The target is an aminoglycoside 3-N-acetyltransferase of the AAC(3)-I family from Capnocytophaga stomatis, possibly one domain of the full protein. The site comprises its N-terminal strand, the flanking loops and nearby helical surfaces.

Target sequence: MKLTIKIAKNTAEFKGLLWAYEDAFEWENFQIPKEDYLEKIIRDECCILLIAKQNNEVIGGLTAYLLHNYQIAKSMIYIYDFGIKKAFQNQGIGIQIIDFLKQYALENDIEEIFVSTEQNDNAQALAFYRKSGISEEFNTVNFNYFIA

The binder was a nanobody, starting from this sequence: QVQLVETGGGLVQAGGSLRLSCAASGRTFSTYAIAWFRQAPGTEREFVALINSDGSTNYADSVKGRFVISRDNDKNMAYLQMNSLKSEDTAIYYCGASRILNYDDELPADEIDYWGQGTQVTVSS

Co-folded model of the target and the binder:
């Protein structure tokens, strides 16, 4: 089966990615945002939407953000969401998506891609990243401020 | 980041052959899908042929069996061999590069990230 990986160009492709996330992450009560909100994200040059397609179906992908580093004059890539529909997991698709993103980084003079994920009850994701050619792994603490 | 320059256009009699070249500058040429489009006066750009990074190809129905797309990643070159030319093939031919892994259909023009300036092909009867 032939896998296509590309940057999403329109809201139909973005919706396909969101439905893949809904399946992979088991989002409850998810509703697709309005077209103008999706268009805003697509036009954001700091937002990278990668989709993986098989038989004209979006089966997974990732959402990443460019973070401008001013300590050195090079951008970094932060992987925000990365999901593959359950029926298509464990087929090497995730590694192909990461390799595509690495190649994208090389052509844009980006030296760092980073991602954070849960340490506990998360063995599958941890095993995936550890096999994906990472340079380093370390623990951090996440703090949230919820604003009323 | 990628610059593309087409060469090899010209005047040719119907039934003849012509080979177009697309020279690319920049890193990572080998990872791009390369496509040829064409545009006749008063029309929109039309997909002609695509070659993926793995060498797989797709063609518009109007050129299947007559045109052959190829690439040489060591030289950062792509080629369109055009055989059995018809007057309907008269157009400006554009080379384009796209960041796509394995596109399996006719490539829409809006998927092209970088365009060349084009080369004229004129087929006389």
């Amino acid at each position: 089966m032939k896998l296509t990986i590309k940057i999403a160009k329109n809201t139909a492709e973005f919706k396909g990615l969101l439905w893949a996330y809904e399946d992979a992450f088991e989002w409850e009560n998810f509703q697709i945002p309005k077209e103008d909100y999706l268009e805003k994200i697509i036009r954001d040059e700091c937002c990278i939407l990668l989709i993986a397609k098989q038989n004209n179906e979006v089966i997974g992908g990732l959402t990443a953000y460019l973070l401008h580093n001013y300590q050195i004059a090079k951008s970094m890539i932060y992987i925000y969401d990365f999901g593959i529909k359950k029926a298509f997991q464990n087929q090497g698709i995730g590694i192909q998506i990461i390799d595509f993103l690495k190649q994208y980084a090389l052509e844009n003079d980006i030296e760092e891609i980073f991602v954070s994920t849960e340490q506990n009850d998360n063995a599958q994701a941890l095993a995936f990243y550890r096999k994906s050619g990472i340079s380093e792994e370390f623990n951090t603490v996440n703090f949230n401020y919820f604003i009323a | 980041q990628v610059q593309l320059v087409e060469t090899g256009g010209g005047l040719v009699q119907a039934g003849g052959s012509l080979r177009l070249s697309c020279a690319a500058s920049g890193r990572t040429f080998s990872t791009y899908a390369i496509a040829w489009f064409r545009q006749a006066p008063g029309t929109e750009r039309e997909f002609v042929a695509l070659i993926n990074s793995d060498g797989s190809t797709n063609y518009a129905d109007s050129v299947k069996g007559r045109f052959v797309i190829s690439r040489d990643n060591d030289k950062n070159m792509a080629y369109l061999q055009m055989n059995s030319l018809k007057s309907e093939d008269t157009a400006i031919y554009y080379c384009g590069a796209s960041r796509i892994l394995n596109y399996d259909d006719e490539l829409p023009a809006d998927e092209i990230d970088y365009w060349g300036q084009g080369t004229q092909v004129t087929v006389s009867s």

Residues are numbered sequentially along each chain, not by an antibody scheme. Every structure and binding outcome here was computed, not measured.

## Mutant 1: I100A/N102E

In the binder's CDR3, Ile100 lay against target Lys6, while Asn102 touched Lys2 and hydrogen-bonded with Leu3 and Thr4. The mutant was predicted to bind far more weakly than the starting design. It had no reliable pose, so lost packing at 100 and a poorly fitting glutamate at 102 both remained possible causes.

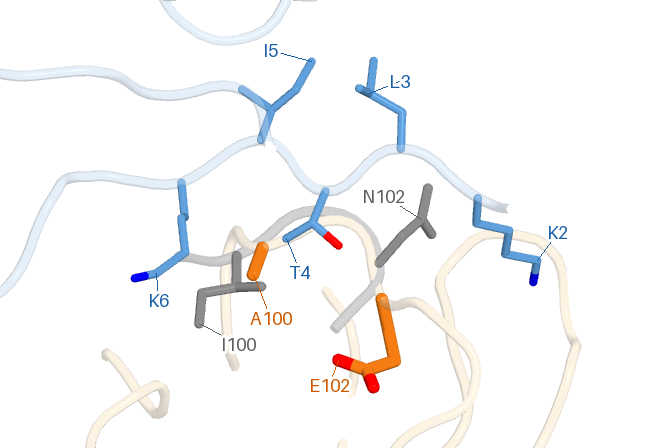
I100A/N102E beside target Lys2 to Lys6, with old side chains gray, new ones orange and target residues blue. Each close-up shows one of several predicted models, with close polar atoms joined by dashes; some don't hold up in repeat predictions, and the text doesn't count them.

## Mutant 2: I100W/L101V

Next to Ile100, binder Leu101 made a backbone-to-backbone hydrogen bond with target Ile5 and nestled against Ile5 and Phe100. These substitutions were predicted to be severely damaging, and the complex could not be modelled with confidence. Tryptophan may have crowded the strand, or valine may have been too short to reach the hydrophobic patch.

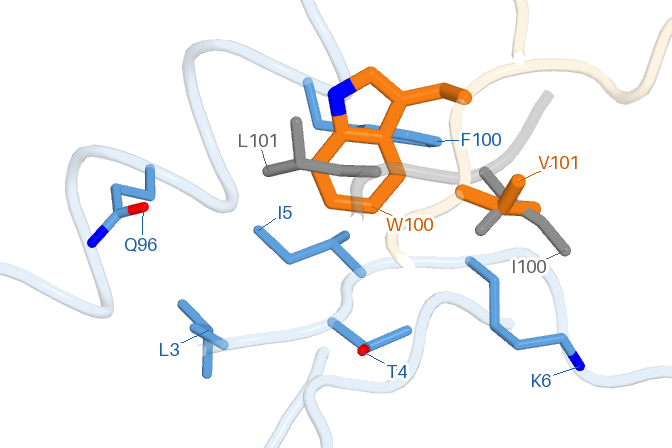
I100W/L101V laid onto the earlier design's pose, near target Thr4, Ile5, Lys6 and Phe100.

## Mutant 3: Y32F/D104N

Binder Tyr32, in CDR1, touched and hydrogen-bonded to target Glu107, whereas Asp104, in CDR3, had no stable partner. The pair was predicted to be tolerated, with binding about unchanged, and was not kept.

Phe32 only grazed Glu107, but Asn104 formed hydrogen bonds with target Lys2 and Thr4, and binder Tyr103 paired its backbone with Leu3. Asn102 lost its earlier hydrogen bonds while making another to Thr4. Gains and losses may have cancelled.

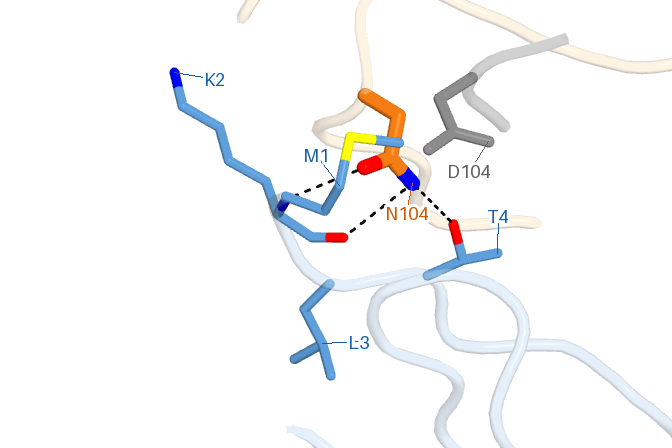
D104N beside target Met1, Lys2, Leu3 and Thr4.

## Mutant 4: Y32F/L101Y

This mutant removed the hydroxyl that bonded to target Glu107 and replaced the leucine lying on target Ile5 and Phe100. It was predicted to bind more tightly and became the best design so far.

Phe32 still rested on Glu107, and Tyr101 kept the leucine's contacts. Binder Gln1 and Tyr114 gained hydrogen bonds to Glu107 and Arg99 reached target Ile7, although Asn102 lost its bond to Leu3. An aromatic ring may cover the hydrophobic patch more fully. Since Y32F had brought no gain in mutant 3, L101Y was the likelier contributor, though it was never tested alone.

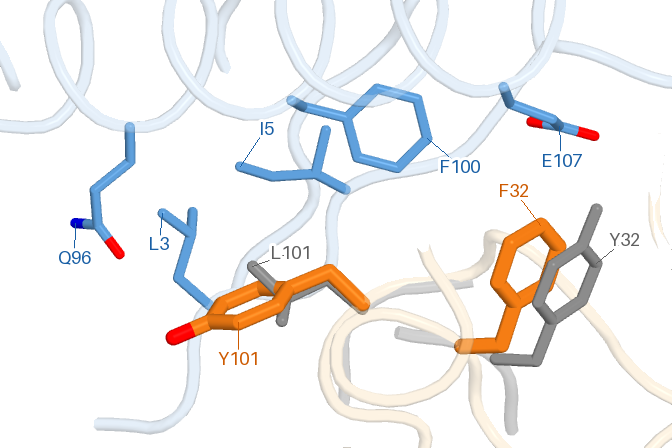
Y32F/L101Y with target Ile5, Phe100 and Glu107.

## Mutant 5: Y101W/E111G

Binder Tyr101 sat on target Ile5 and Phe100, and Glu111, in CDR3, formed a salt bridge with target Lys6, close to the like-charged Glu13. Together the substitutions were predicted to diminish binding sharply. No convincing pose emerged. The indole may have been too bulky, and glycine could not supply the salt bridge.

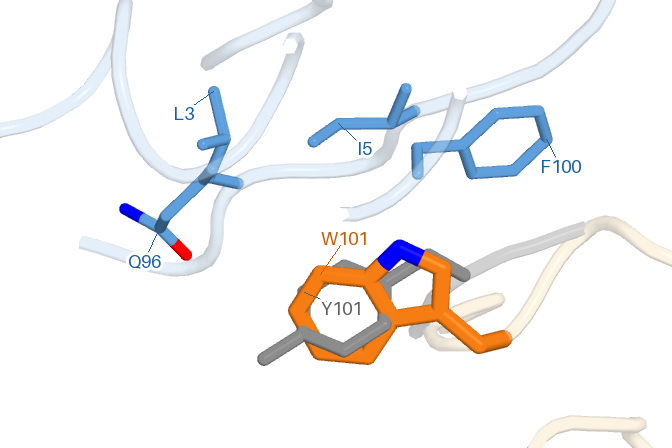
Y101W laid onto the earlier design's pose, among target Leu3, Ile5, Gln96 and Phe100.

## Mutant 6: D54S/N102G

Binder Asp54, in CDR2, had no lasting target contact, while Asn102 touched target Lys2 and bonded through its backbone to Thr4. The combination was predicted to boost binding, and both substitutions were carried forward in the new best design so far.

Ser54 also made no steady contact, and Gly102 merely brushed the target, but binder Asp104 now formed a salt bridge with Lys2. Glycine may have let the loop bend to bring these charges together, although a contribution from D54S could not be excluded.

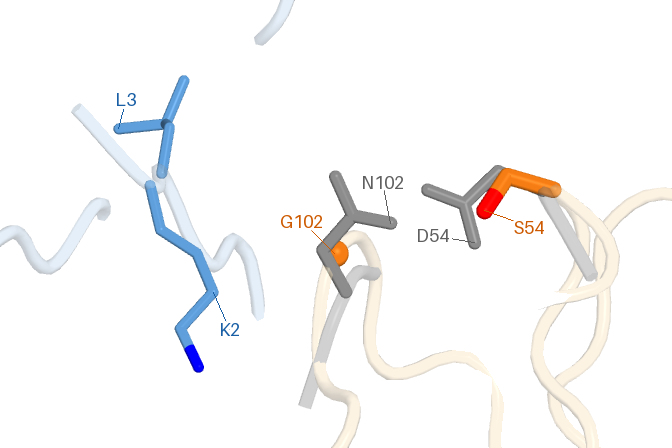
D54S/N102G, with target Lys2 and Leu3 drawn.

## Mutant 7: D104N/E111D

Binder Asp104 was paired with target Lys2, and Glu111 with Lys6, also lying against Lys6 and Lys9. This mutant was predicted to bind more weakly than the best design so far.

Asn104 offered Lys2 only a hydrogen bond. The shorter Asp111 kept its salt bridge but lost the packing, and binder Arg99 came close to the like-charged Lys9. D104N may have cost more here than in mutant 3 because there was now a salt bridge to lose.

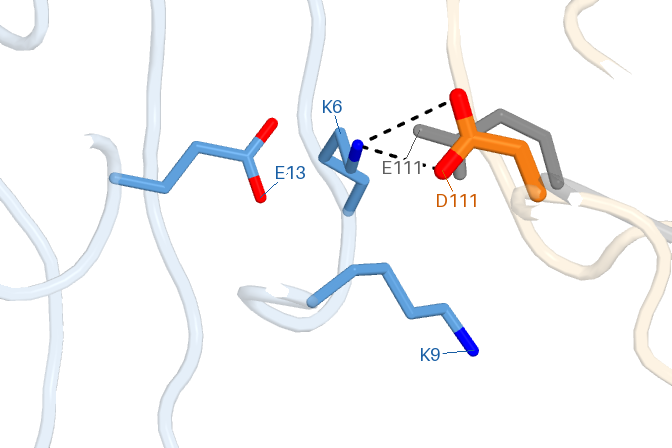
E111D near target Lys6, Lys9 and Glu13.

## Mutant 8: F32V/I100L

Binder Phe32 leaned on target Glu107, and Ile100 on Thr4 and Lys6. The prediction was for much weaker binding, with no dependable pose. Valine has less reach than phenylalanine, and leucine lacks the β-branching that favors an extended backbone; either could have mattered.

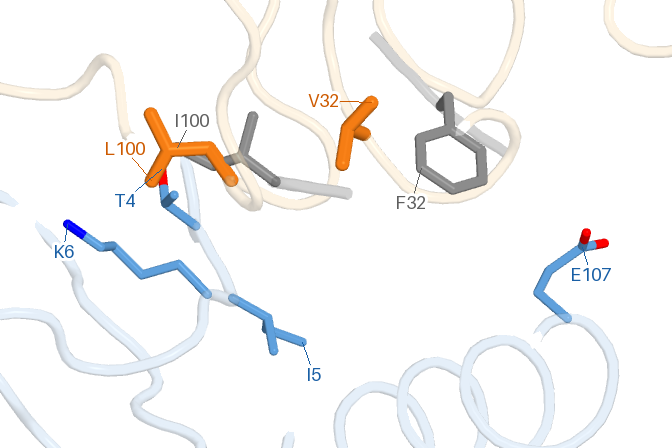
F32V/I100L with target Thr4, Lys6 and Glu107.

## Mutant 9: R99S/Y114G

In CDR3, Arg99 lay across target Ile7, Phe100 and Tyr104 and formed a salt bridge with Glu107, to which binder Tyr114 also hydrogen-bonded. Replacing both was predicted to be highly damaging. The binder could not be placed confidently, plausibly because two partners of Glu107 and considerable packing disappeared at once.

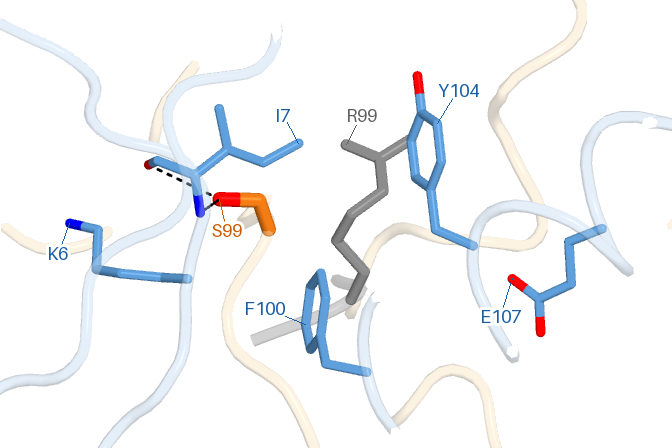
R99S near target Ile7, Phe100, Tyr104 and Glu107.

## Mutant 10: I100V/Y101L

Binder Ile100 covered target Thr4 and Lys6, while Tyr101 covered Ile5 and Phe100. The smaller side chains were predicted to diminish binding.

The backbone bond to Ile5 survived, but Val100 no longer packed against Thr4, nor Leu101 against Ile5. Thinner coverage of the strand probably explained the decline.

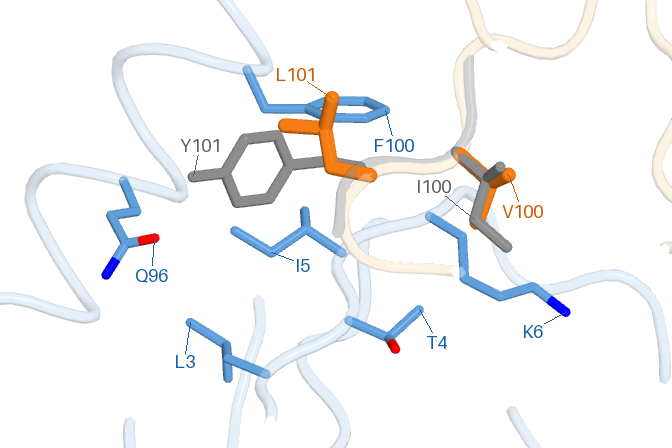
I100V/Y101L against target Thr4, Ile5, Lys6 and Phe100.

## Mutant 11: R27V/T28K

In CDR1, Arg27 only skimmed target Leu106 and Asp109, while Thr28 sat against Leu106 and Glu107. The mutant was predicted to bind far more weakly.

Neither new residue held a contact. Binder Gln1 and Tyr114 also lost their hydrogen bonds to Glu107, and Arg99 left Ile7. The changes may have unseated this side of the binder, despite placing a lysine near acidic residues.

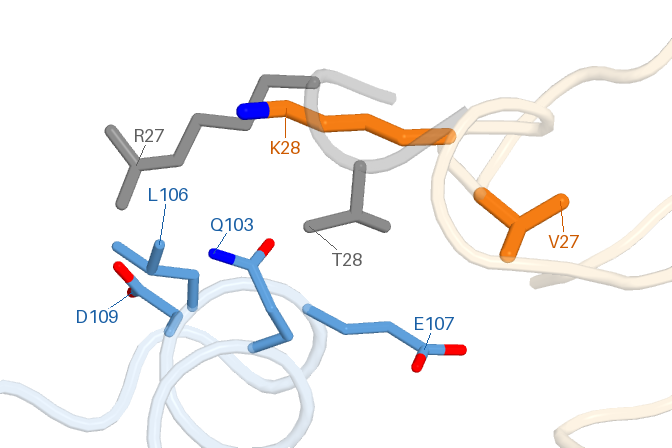
R27V/T28K near target Leu106, Glu107 and Asp109.

## Mutant 12: Y103T/D104N

Binder Tyr103 had only slight contact with target Thr4, and Asp104 held the salt bridge to Lys2. A steep drop in binding was predicted.

Thr103 made no persistent contact, and Asn104 scarcely reached Lys2. The missing charge probably contributed, but the contacts did not explain why the loss exceeded that in mutant 7. Tyr103 might have supported the loop's shape.

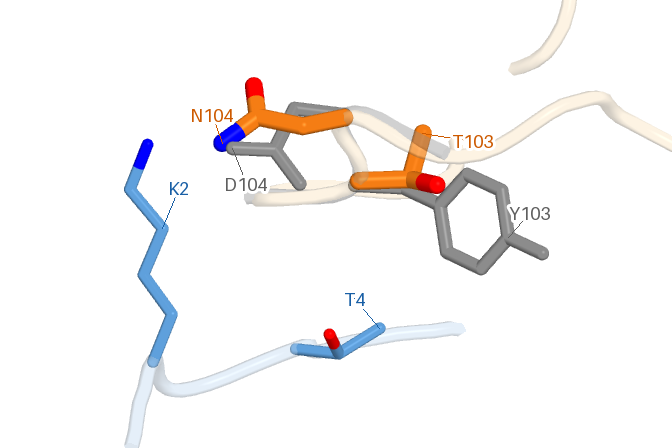
Y103T/D104N beside target Lys2 and Thr4.

## Mutant 13: F32Y/Y101R

Binder Phe32 touched target Glu107, and Tyr101 occupied the Ile5 and Phe100 patch. This pair was predicted to bind more weakly.

Tyr32 regained its hydrogen bond to Glu107, Gly102 bonded to Thr4, and Arg101 formed a salt bridge with target Asp99 while keeping the backbone bond and the Phe100 contact. However, Arg101 no longer packed on Ile5, and binder Arg99 lost target Ile7. The added polar contacts apparently did not repay the lost hydrophobic ones.

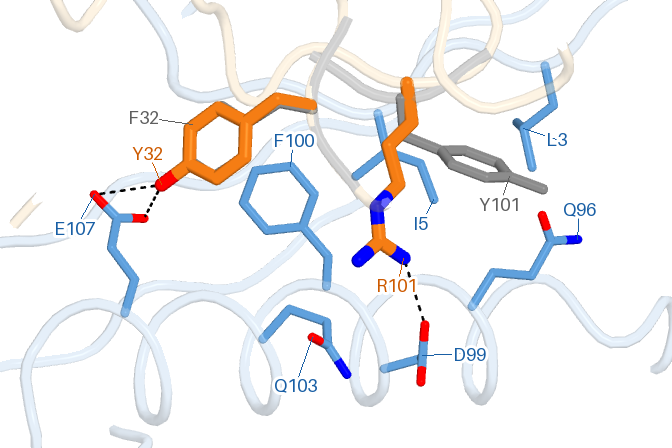
F32Y/Y101R with target Ile5, Asp99, Phe100 and Glu107.

## Mutant 14: Y101F/Y114K

Binder Tyr101 rested on target Ile5 and Phe100, while Tyr114 both touched and hydrogen-bonded to Glu107. The substitutions were predicted to diminish binding greatly.

Phe101 preserved the tyrosine's contacts, but Lys114 found no stable partner, despite a charge complementary to Glu107. That pointed to Y114K as the likelier cause, without isolating it.

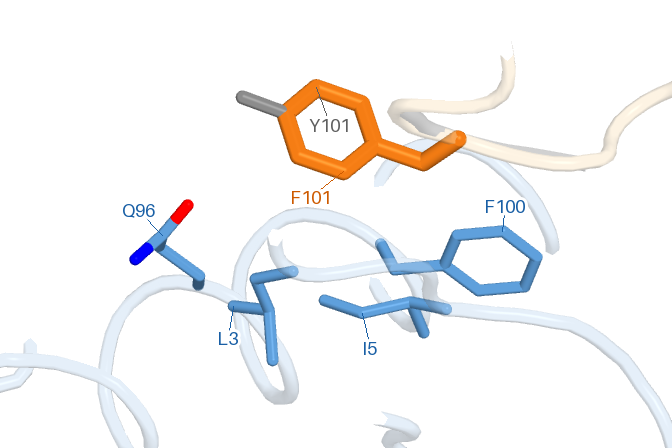
Y101F among target Leu3, Ile5, Gln96 and Phe100.

## Mutant 15: I100M/G102S

Binder Ile100 lay on target Thr4 and Lys6, and Gly102 lightly touched Lys2 to Thr4. The changes were predicted to be very damaging and left no trustworthy pose. Methionine lacks β-branching, and serine may have resisted a bend accessible to both glycine and the original asparagine.

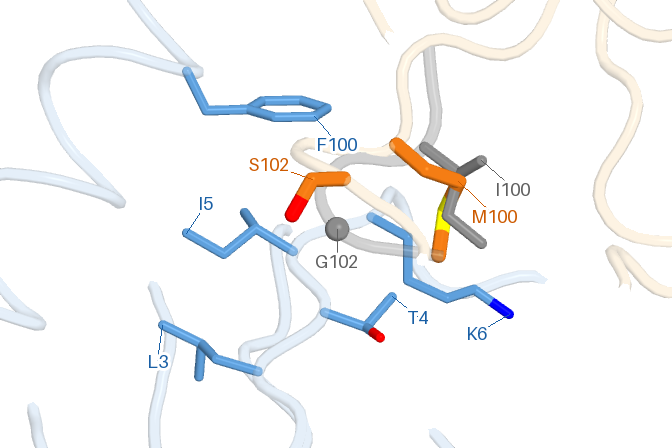
I100M/G102S beside target Leu3 to Lys6 and Phe100.

## What this target wants from a binder

The best design overall was mutant 6, carrying Y32F/D54S/L101Y/N102G, and it was predicted to bind far more tightly than the start, with a confidently modelled interface.

Final sequence: QVQLVETGGGLVQAGGSLRLSCAASGRTFSTFAIAWFRQAPGTEREFVALINSSGSTNYADSVKGRFVISRDNDKNMAYLQMNSLKSEDTAIYYCGASRIYGYDDELPADEIDYWGQGTQVTVSS

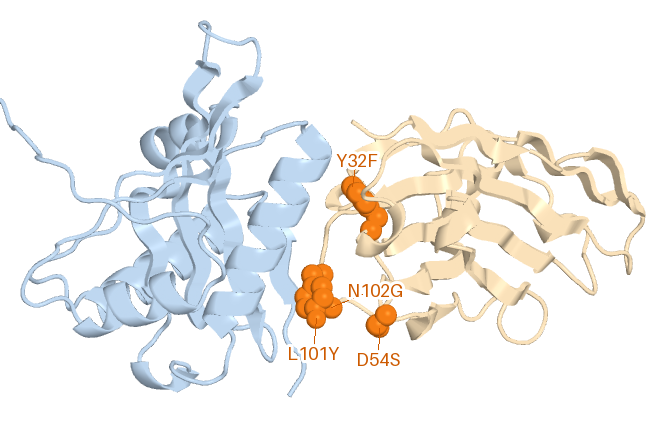
The final complex, with the target pale blue, the binder pale orange and side chains that differ from the start as orange spheres.

The predictions favored a CDR3 running along the target's strand, with isoleucine at 100 against Thr4 and Lys6, tyrosine at 101 bonding to the Ile5 backbone and covering Ile5 and Phe100, and glycine at 102. On either side, they favored acidic residues facing the target's lysines: Asp104 for Lys2 and Glu111 for Lys6. Target Glu107 was the other hub, surrounded by binder Gln1, Thr28, an aromatic ring at 32, Arg99 and Tyr114.

They argued against replacing binder Ile100, especially without β-branching, shrinking Arg99 or Glu111, removing Tyr103 or Tyr114, neutralizing Asp104 once it paired with Lys2, and trading close packing for a charge that merely looked complementary. Because substitutions always came in pairs, each preference remains an inference.